Biochemist: Which surface of the target does this nanobody cover?

Structural biologist: A mostly helical face of the Bacillota CRISPR Cms protein Csm2, formed by a stretch near the start of the chain and a helix near its end. All structures and binding effects here come from prediction, not from laboratory measurement.

Biochemist: The target sequence is: MKTINETNYVDKAEKAIRSLRDKAEQQRKGRGELKIVTTSKIRNLLAMTADIYNQVLRCQKDSLDEKLKGRMEYLRVRFMYECGRDDKDKLVTNFVNEAQILDVLKEINGSKKNYILFSRYMEALIAFHKYYGGKD

The starting nanobody, numbered sequentially rather than by an antibody scheme, is: QVQLVESGGGLVQAGGSLRLSCAASGITLSDLSTAWYRQDPGKQRALVARIPPNGKTIYDDSVKGRFTISRDNAKNTVHLQMNSLKPEDTAVYYCNAIDVGEMRFYWGQGTQVTVSS

Step one is F105→P in CDR3, where the phenylalanine rests on target A127, F128 and Y131. Is the variant predicted to outperform the starting design?

Structural biologist: No, it underperforms badly, with no reliable pose. Proline probably cannot span that hydrophobic patch, and it may distort the loop's backbone.

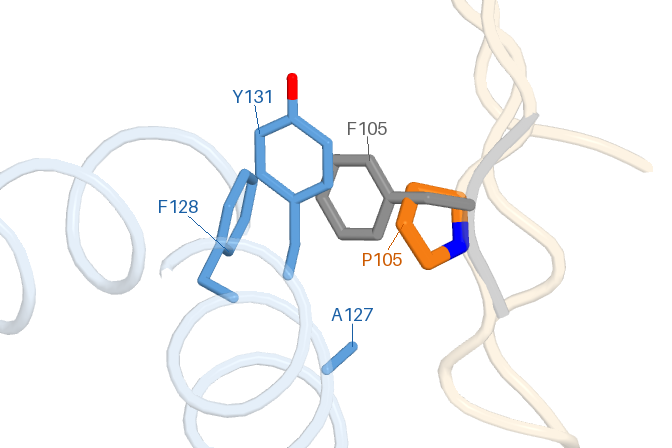
F105→P laid onto the earlier pose beside target A127, F128 and Y131, with the old side chain gray, the new one orange and target residues blue. Each close-up shows one of several predicted models, with close polar atoms joined by dashes; some don't hold up in repeat predictions, and the text doesn't count them.

Biochemist: G101→D changes a CDR3 glycine that just grazes target E123. Can it out-bind the starting design in the model?

Structural biologist: No, it falls far short, and no convincing complex forms. A carboxylate next to E123 may be repelled.

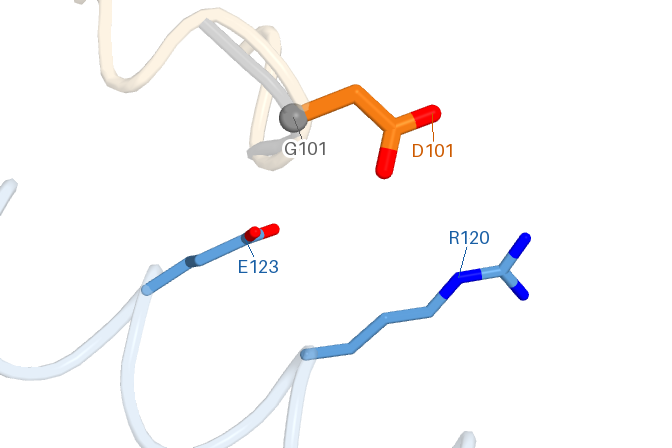
G101→D with target R120 and E123.

Biochemist: What is the expected affinity change for G101→R, at that same glycine?

Structural biologist: An increase, making this the current lead. The arginine lies against target R120 despite their like charges. Arginines can stack, and the nearby acidic E123 probably offsets the repulsion.

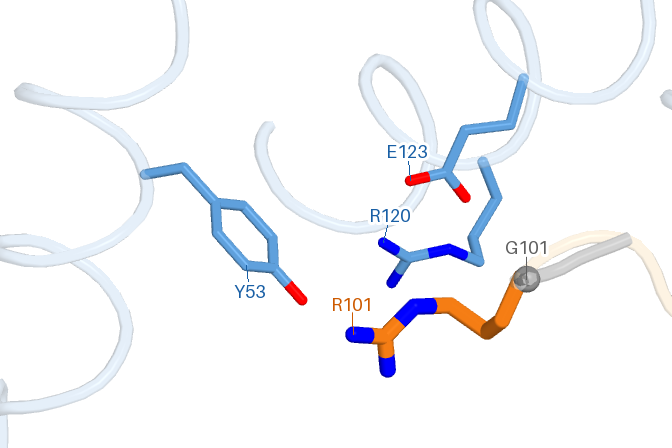
G101→R with target Y53, R120 and E123.

Biochemist: Next is V100→T. This CDR3 valine nestles among target Y9, R120, E123 and A124. Is the variant predicted to outperform the current lead?

Structural biologist: No, it does far worse and has no dependable pose. Threonine is almost the same shape, so the likely cost is burying a hydroxyl where a methyl sat.

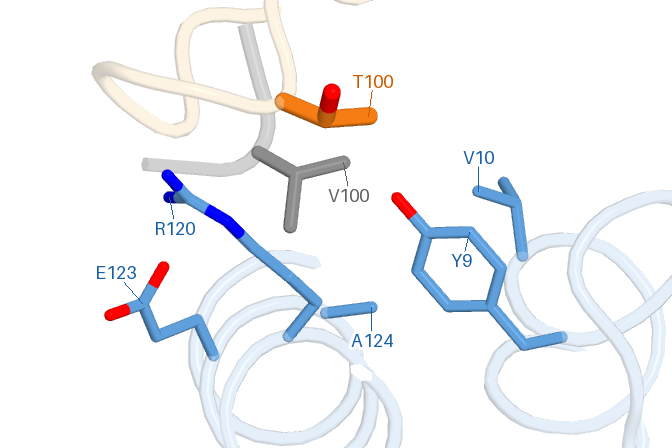
V100→T with target Y9, V10, R120, E123 and A124.

Biochemist: R50→K and K56→T come together in CDR2. R50 touches target V10 and forms a salt bridge with D11, while K56 leans on T7. Can the pair out-bind the current lead in the model?

Structural biologist: No, it falls far short, and its placement is uncertain. Lysine keeps the charge but lacks arginine's broad hydrogen-bonding head, which may matter, though either replacement could be responsible.

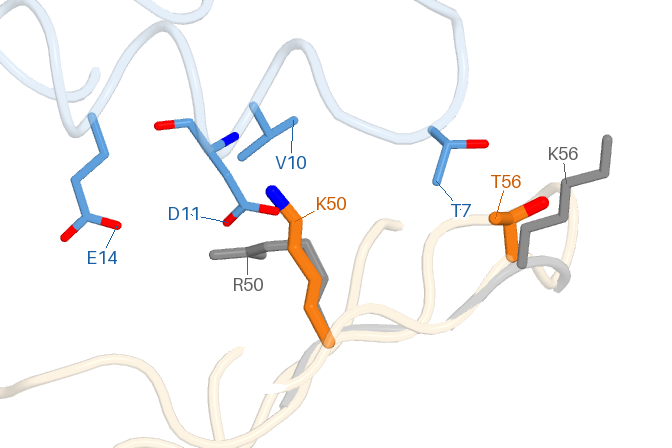
R50→K and K56→T laid onto the earlier pose, with target T7, V10, D11 and E14.

Biochemist: In CDR2, N54 hydrogen-bonds to target T7. What affinity change is expected for N54→T?

Structural biologist: A decrease. The threonine makes no lasting contact, and the binder's P52 also leaves T7. The shorter side chain probably cannot reach where the amide did.

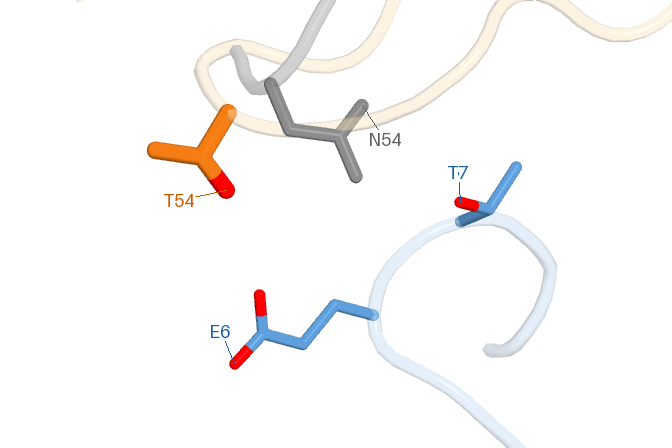
N54→T with target E6 and T7.

Biochemist: Now S33→T in CDR1, with K56→N. The serine only brushes target V10, and the lysine rests on T7. Is this variant predicted to outperform the current lead?

Structural biologist: Yes, it does, and both replacements carry forward. T33 sits against V10, plausibly through its added methyl, while N56 keeps the contact with T7 and adds a hydrogen bond. Framework Q44 also picks up a hydrogen bond to target R18. The credit cannot be divided between the two replacements.

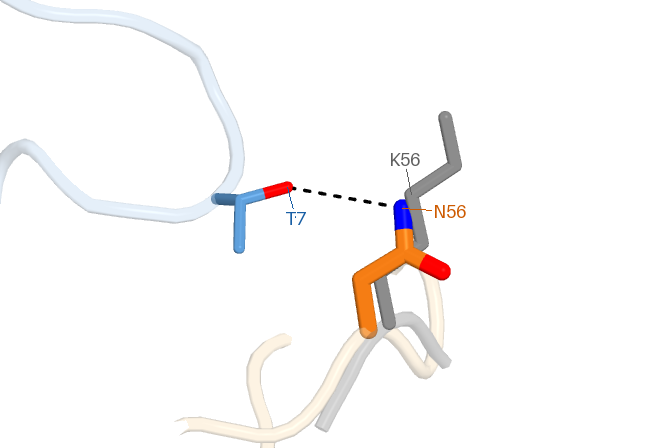
K56→N with target T7.

Biochemist: N54→F puts a ring in place of the amide bonded to target T7. Can it out-bind the current lead in the model?

Structural biologist: No, it falls far short. The ring lies on target E6 but cannot supply the hydrogen bond to T7. The binder's N56 loses its own bond to T7, and framework W107 loses one to target Y131. Both replacements at 54 thus suggest that the bond to T7 matters.

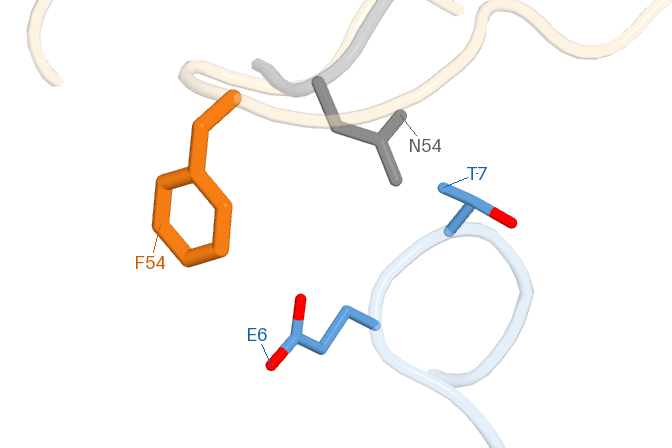
N54→F with target E6 and T7.

Biochemist: R101→E comes with M103→V in CDR3. In the current lead, R101 lies against target R120 and forms a salt bridge with E123, while M103 covers E123, I126 and A127. What is the expected affinity change?

Structural biologist: A large decrease. E101 forms a salt bridge with R120, and V103 touches the same residues as methionine, but the binder's W107 loses its bond to Y131. Giving up the pairing with E123 may cost more than the new bridge returns, although the smaller valine could contribute too.

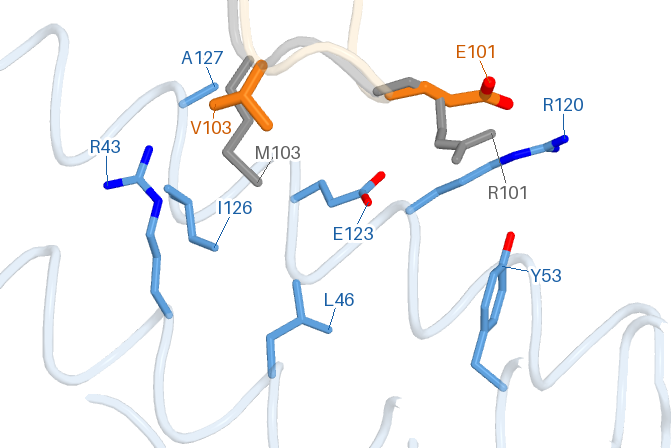
R101→E and M103→V with target R43, L46, Y53, R120, E123, I126 and A127.

Biochemist: Then I98→P with R101→N. In CDR3, I98 touches target F128, and R101 engages R120 and E123. Is the variant predicted to outperform the current lead?

Structural biologist: No, it underperforms badly, without a trustworthy pose. Proline may disturb the base of the loop, and asparagine cannot form the salt bridge. Either might explain it.

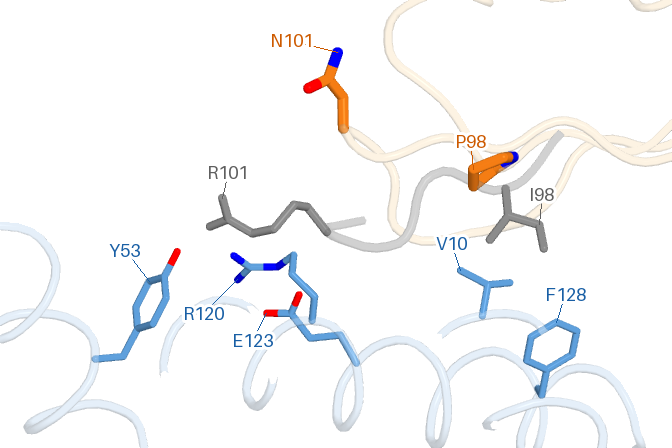
I98→P and R101→N laid onto the earlier pose, with target V10, Y53, R120, E123 and F128.

Biochemist: Can I98→W alone, enlarging the side chain against target F128, out-bind the current lead in the model?

Structural biologist: No, it falls far short, and no clear binding arrangement emerges. Tryptophan's double ring may be too bulky for the space.

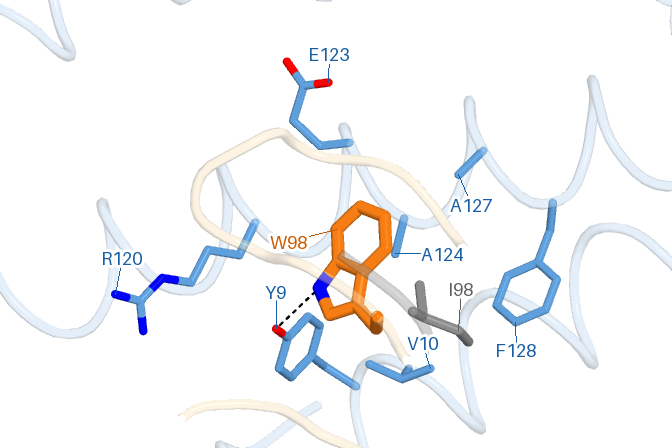
I98→W with target Y9, V10, R120, E123, A124, A127 and F128.

Biochemist: What affinity change is expected for F105→M, replacing the ring on target A127, F128 and Y131?

Structural biologist: An increase, so it becomes the current lead. Methionine keeps F128 and Y131 but lets go of A127. Elsewhere, the binder's P52 leaves T7, I58 leaves D11, and W107 loses its bond to Y131, so the contacts do not explain the gain. A long, flexible hydrophobic chain may simply settle better here.

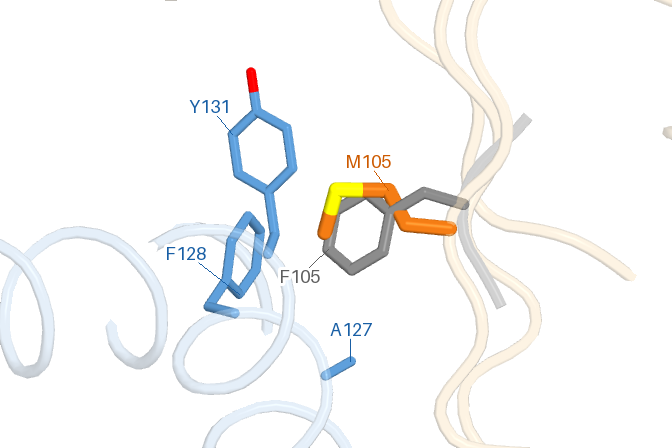
F105→M with target A127, F128 and Y131.

Biochemist: I98→F offers a single ring where isoleucine touches target F128. Is it predicted to outperform the current lead?

Structural biologist: No, they perform about alike, so isoleucine stays. The ring reaches target V10, A124 and A127 as well as F128, and the binder's M105 gains A127. However, framework R45 loses its backbone hydrogen bond to target R18, so gains and losses may cancel.

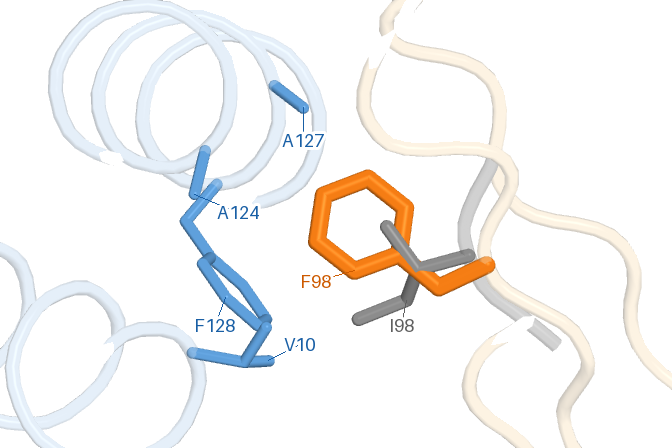
I98→F with target V10, A124, A127 and F128.

Biochemist: V100→I is paired with R101→N. The valine contacts target Y9, R120, E123 and A124, and the arginine R120 and E123. Can this out-bind the current lead in the model?

Structural biologist: No, it falls far short. I100 keeps only R120 and A124, and N101 hydrogen-bonds to R120 with no bridge to E123. The binder's T33, N56 and I58 also lose their packing on V10, T7 and N8, respectively. The extra bulk may shift the binder, but that cannot be separated from losing the arginine.

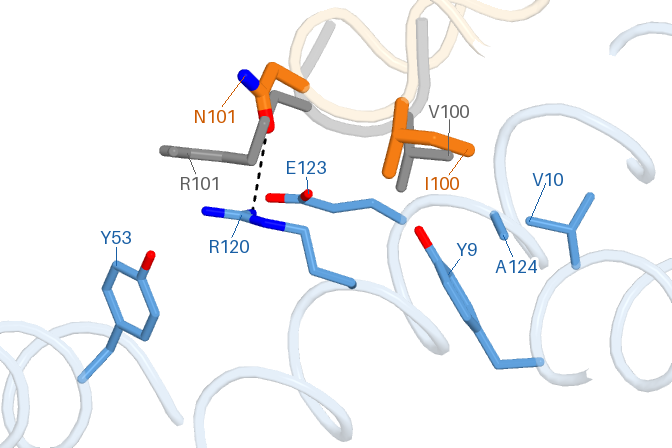
V100→I and R101→N with target Y9, V10, Y53, R120, E123 and A124.

Biochemist: In CDR2, I58 rests on target T7 and N8. What is the expected affinity change for I58→Y?

Structural biologist: A large decrease. The tyrosine lies on D11 instead, and the binder's V100 loses touch with target Y9. The ring seems too large for isoleucine's place and may unsettle the wider fit.

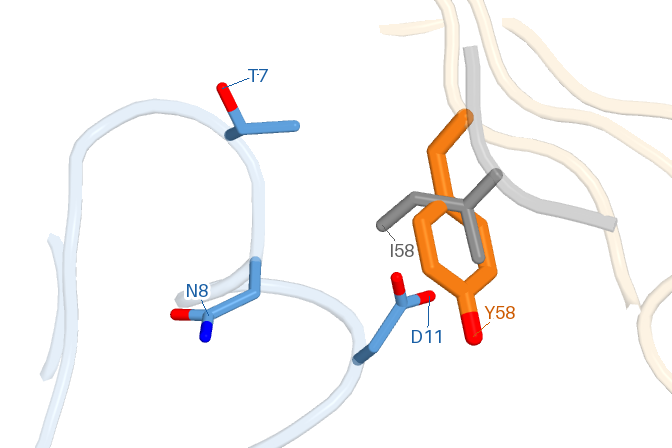
I58→Y with target T7, N8 and D11.

Biochemist: I98→A and R101→Y replace the residues on target F128 and on R120 and E123, respectively. Is this variant predicted to outperform the current lead?

Structural biologist: No, it does far worse and finds no reliable pose. Alanine probably leaves a gap beside F128, and tyrosine has no charge to pair with E123, but their effects are not separable.

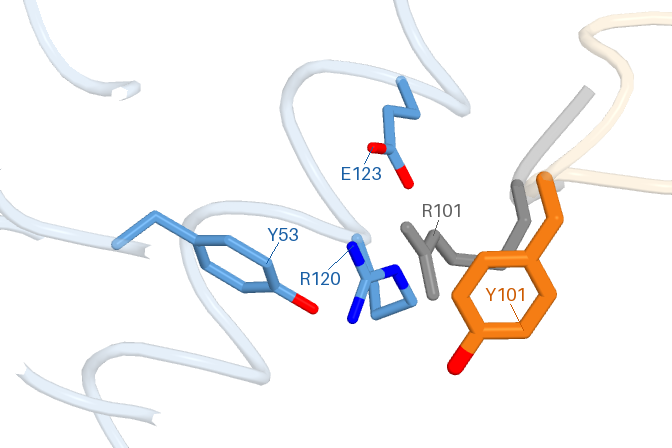
R101→Y laid onto the earlier pose, with target Y53, R120 and E123.

Biochemist: Which design comes out best overall?

Structural biologist: The one carrying S33→T, K56→N, G101→R and F105→M. It is predicted to bind far better than the start, with a confidently modelled interface.

Its sequence is: QVQLVESGGGLVQAGGSLRLSCAASGITLSDLTTAWYRQDPGKQRALVARIPPNGNTIYDDSVKGRFTISRDNAKNTVHLQMNSLKPEDTAVYYCNAIDVREMRMYWGQGTQVTVSS

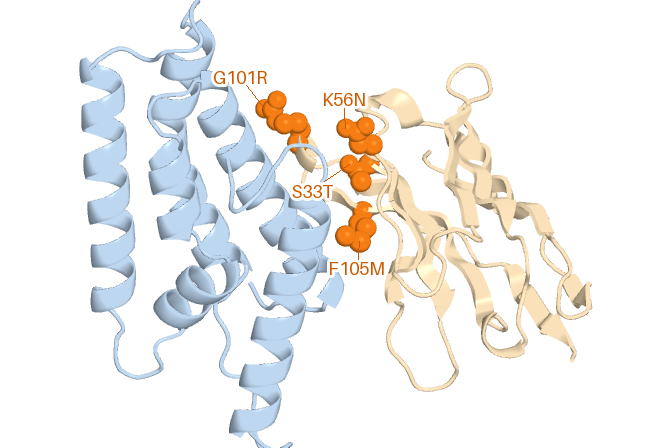
The whole final complex, with the target pale blue, the binder pale orange and side chains that differ from the start as orange spheres.

Biochemist: So what does this target want from a binder?

Structural biologist: Along the target's late helix, the predictions favor a largely hydrophobic CDR3. That means valine at 100 between Y9 and A124, isoleucine or phenylalanine at 98 against F128, and methionine at 105 on F128 and Y131. Arginine at 101 adds a charge for E123, and M103 lies on R43, E123 and I126, with a backbone hydrogen bond to K130.

Near the target's start, they favor asparagines at 54 and 56 bonding to T7, isoleucine at 58 on T7 and N8, and threonine at 33 on V10, though 33 and 56 improve only as a tested pair. The binder's R50 touches V10 and now forms its salt bridge with E14. The unchanged framework adds Y37 on E14, Q44 and R45 on R18, and W107 on Y131.

The predictions argue against acidic residues at 101, a hydroxyl at 100, proline at 105, tryptophan at 98, and the aromatic rings tried at 54 and 58.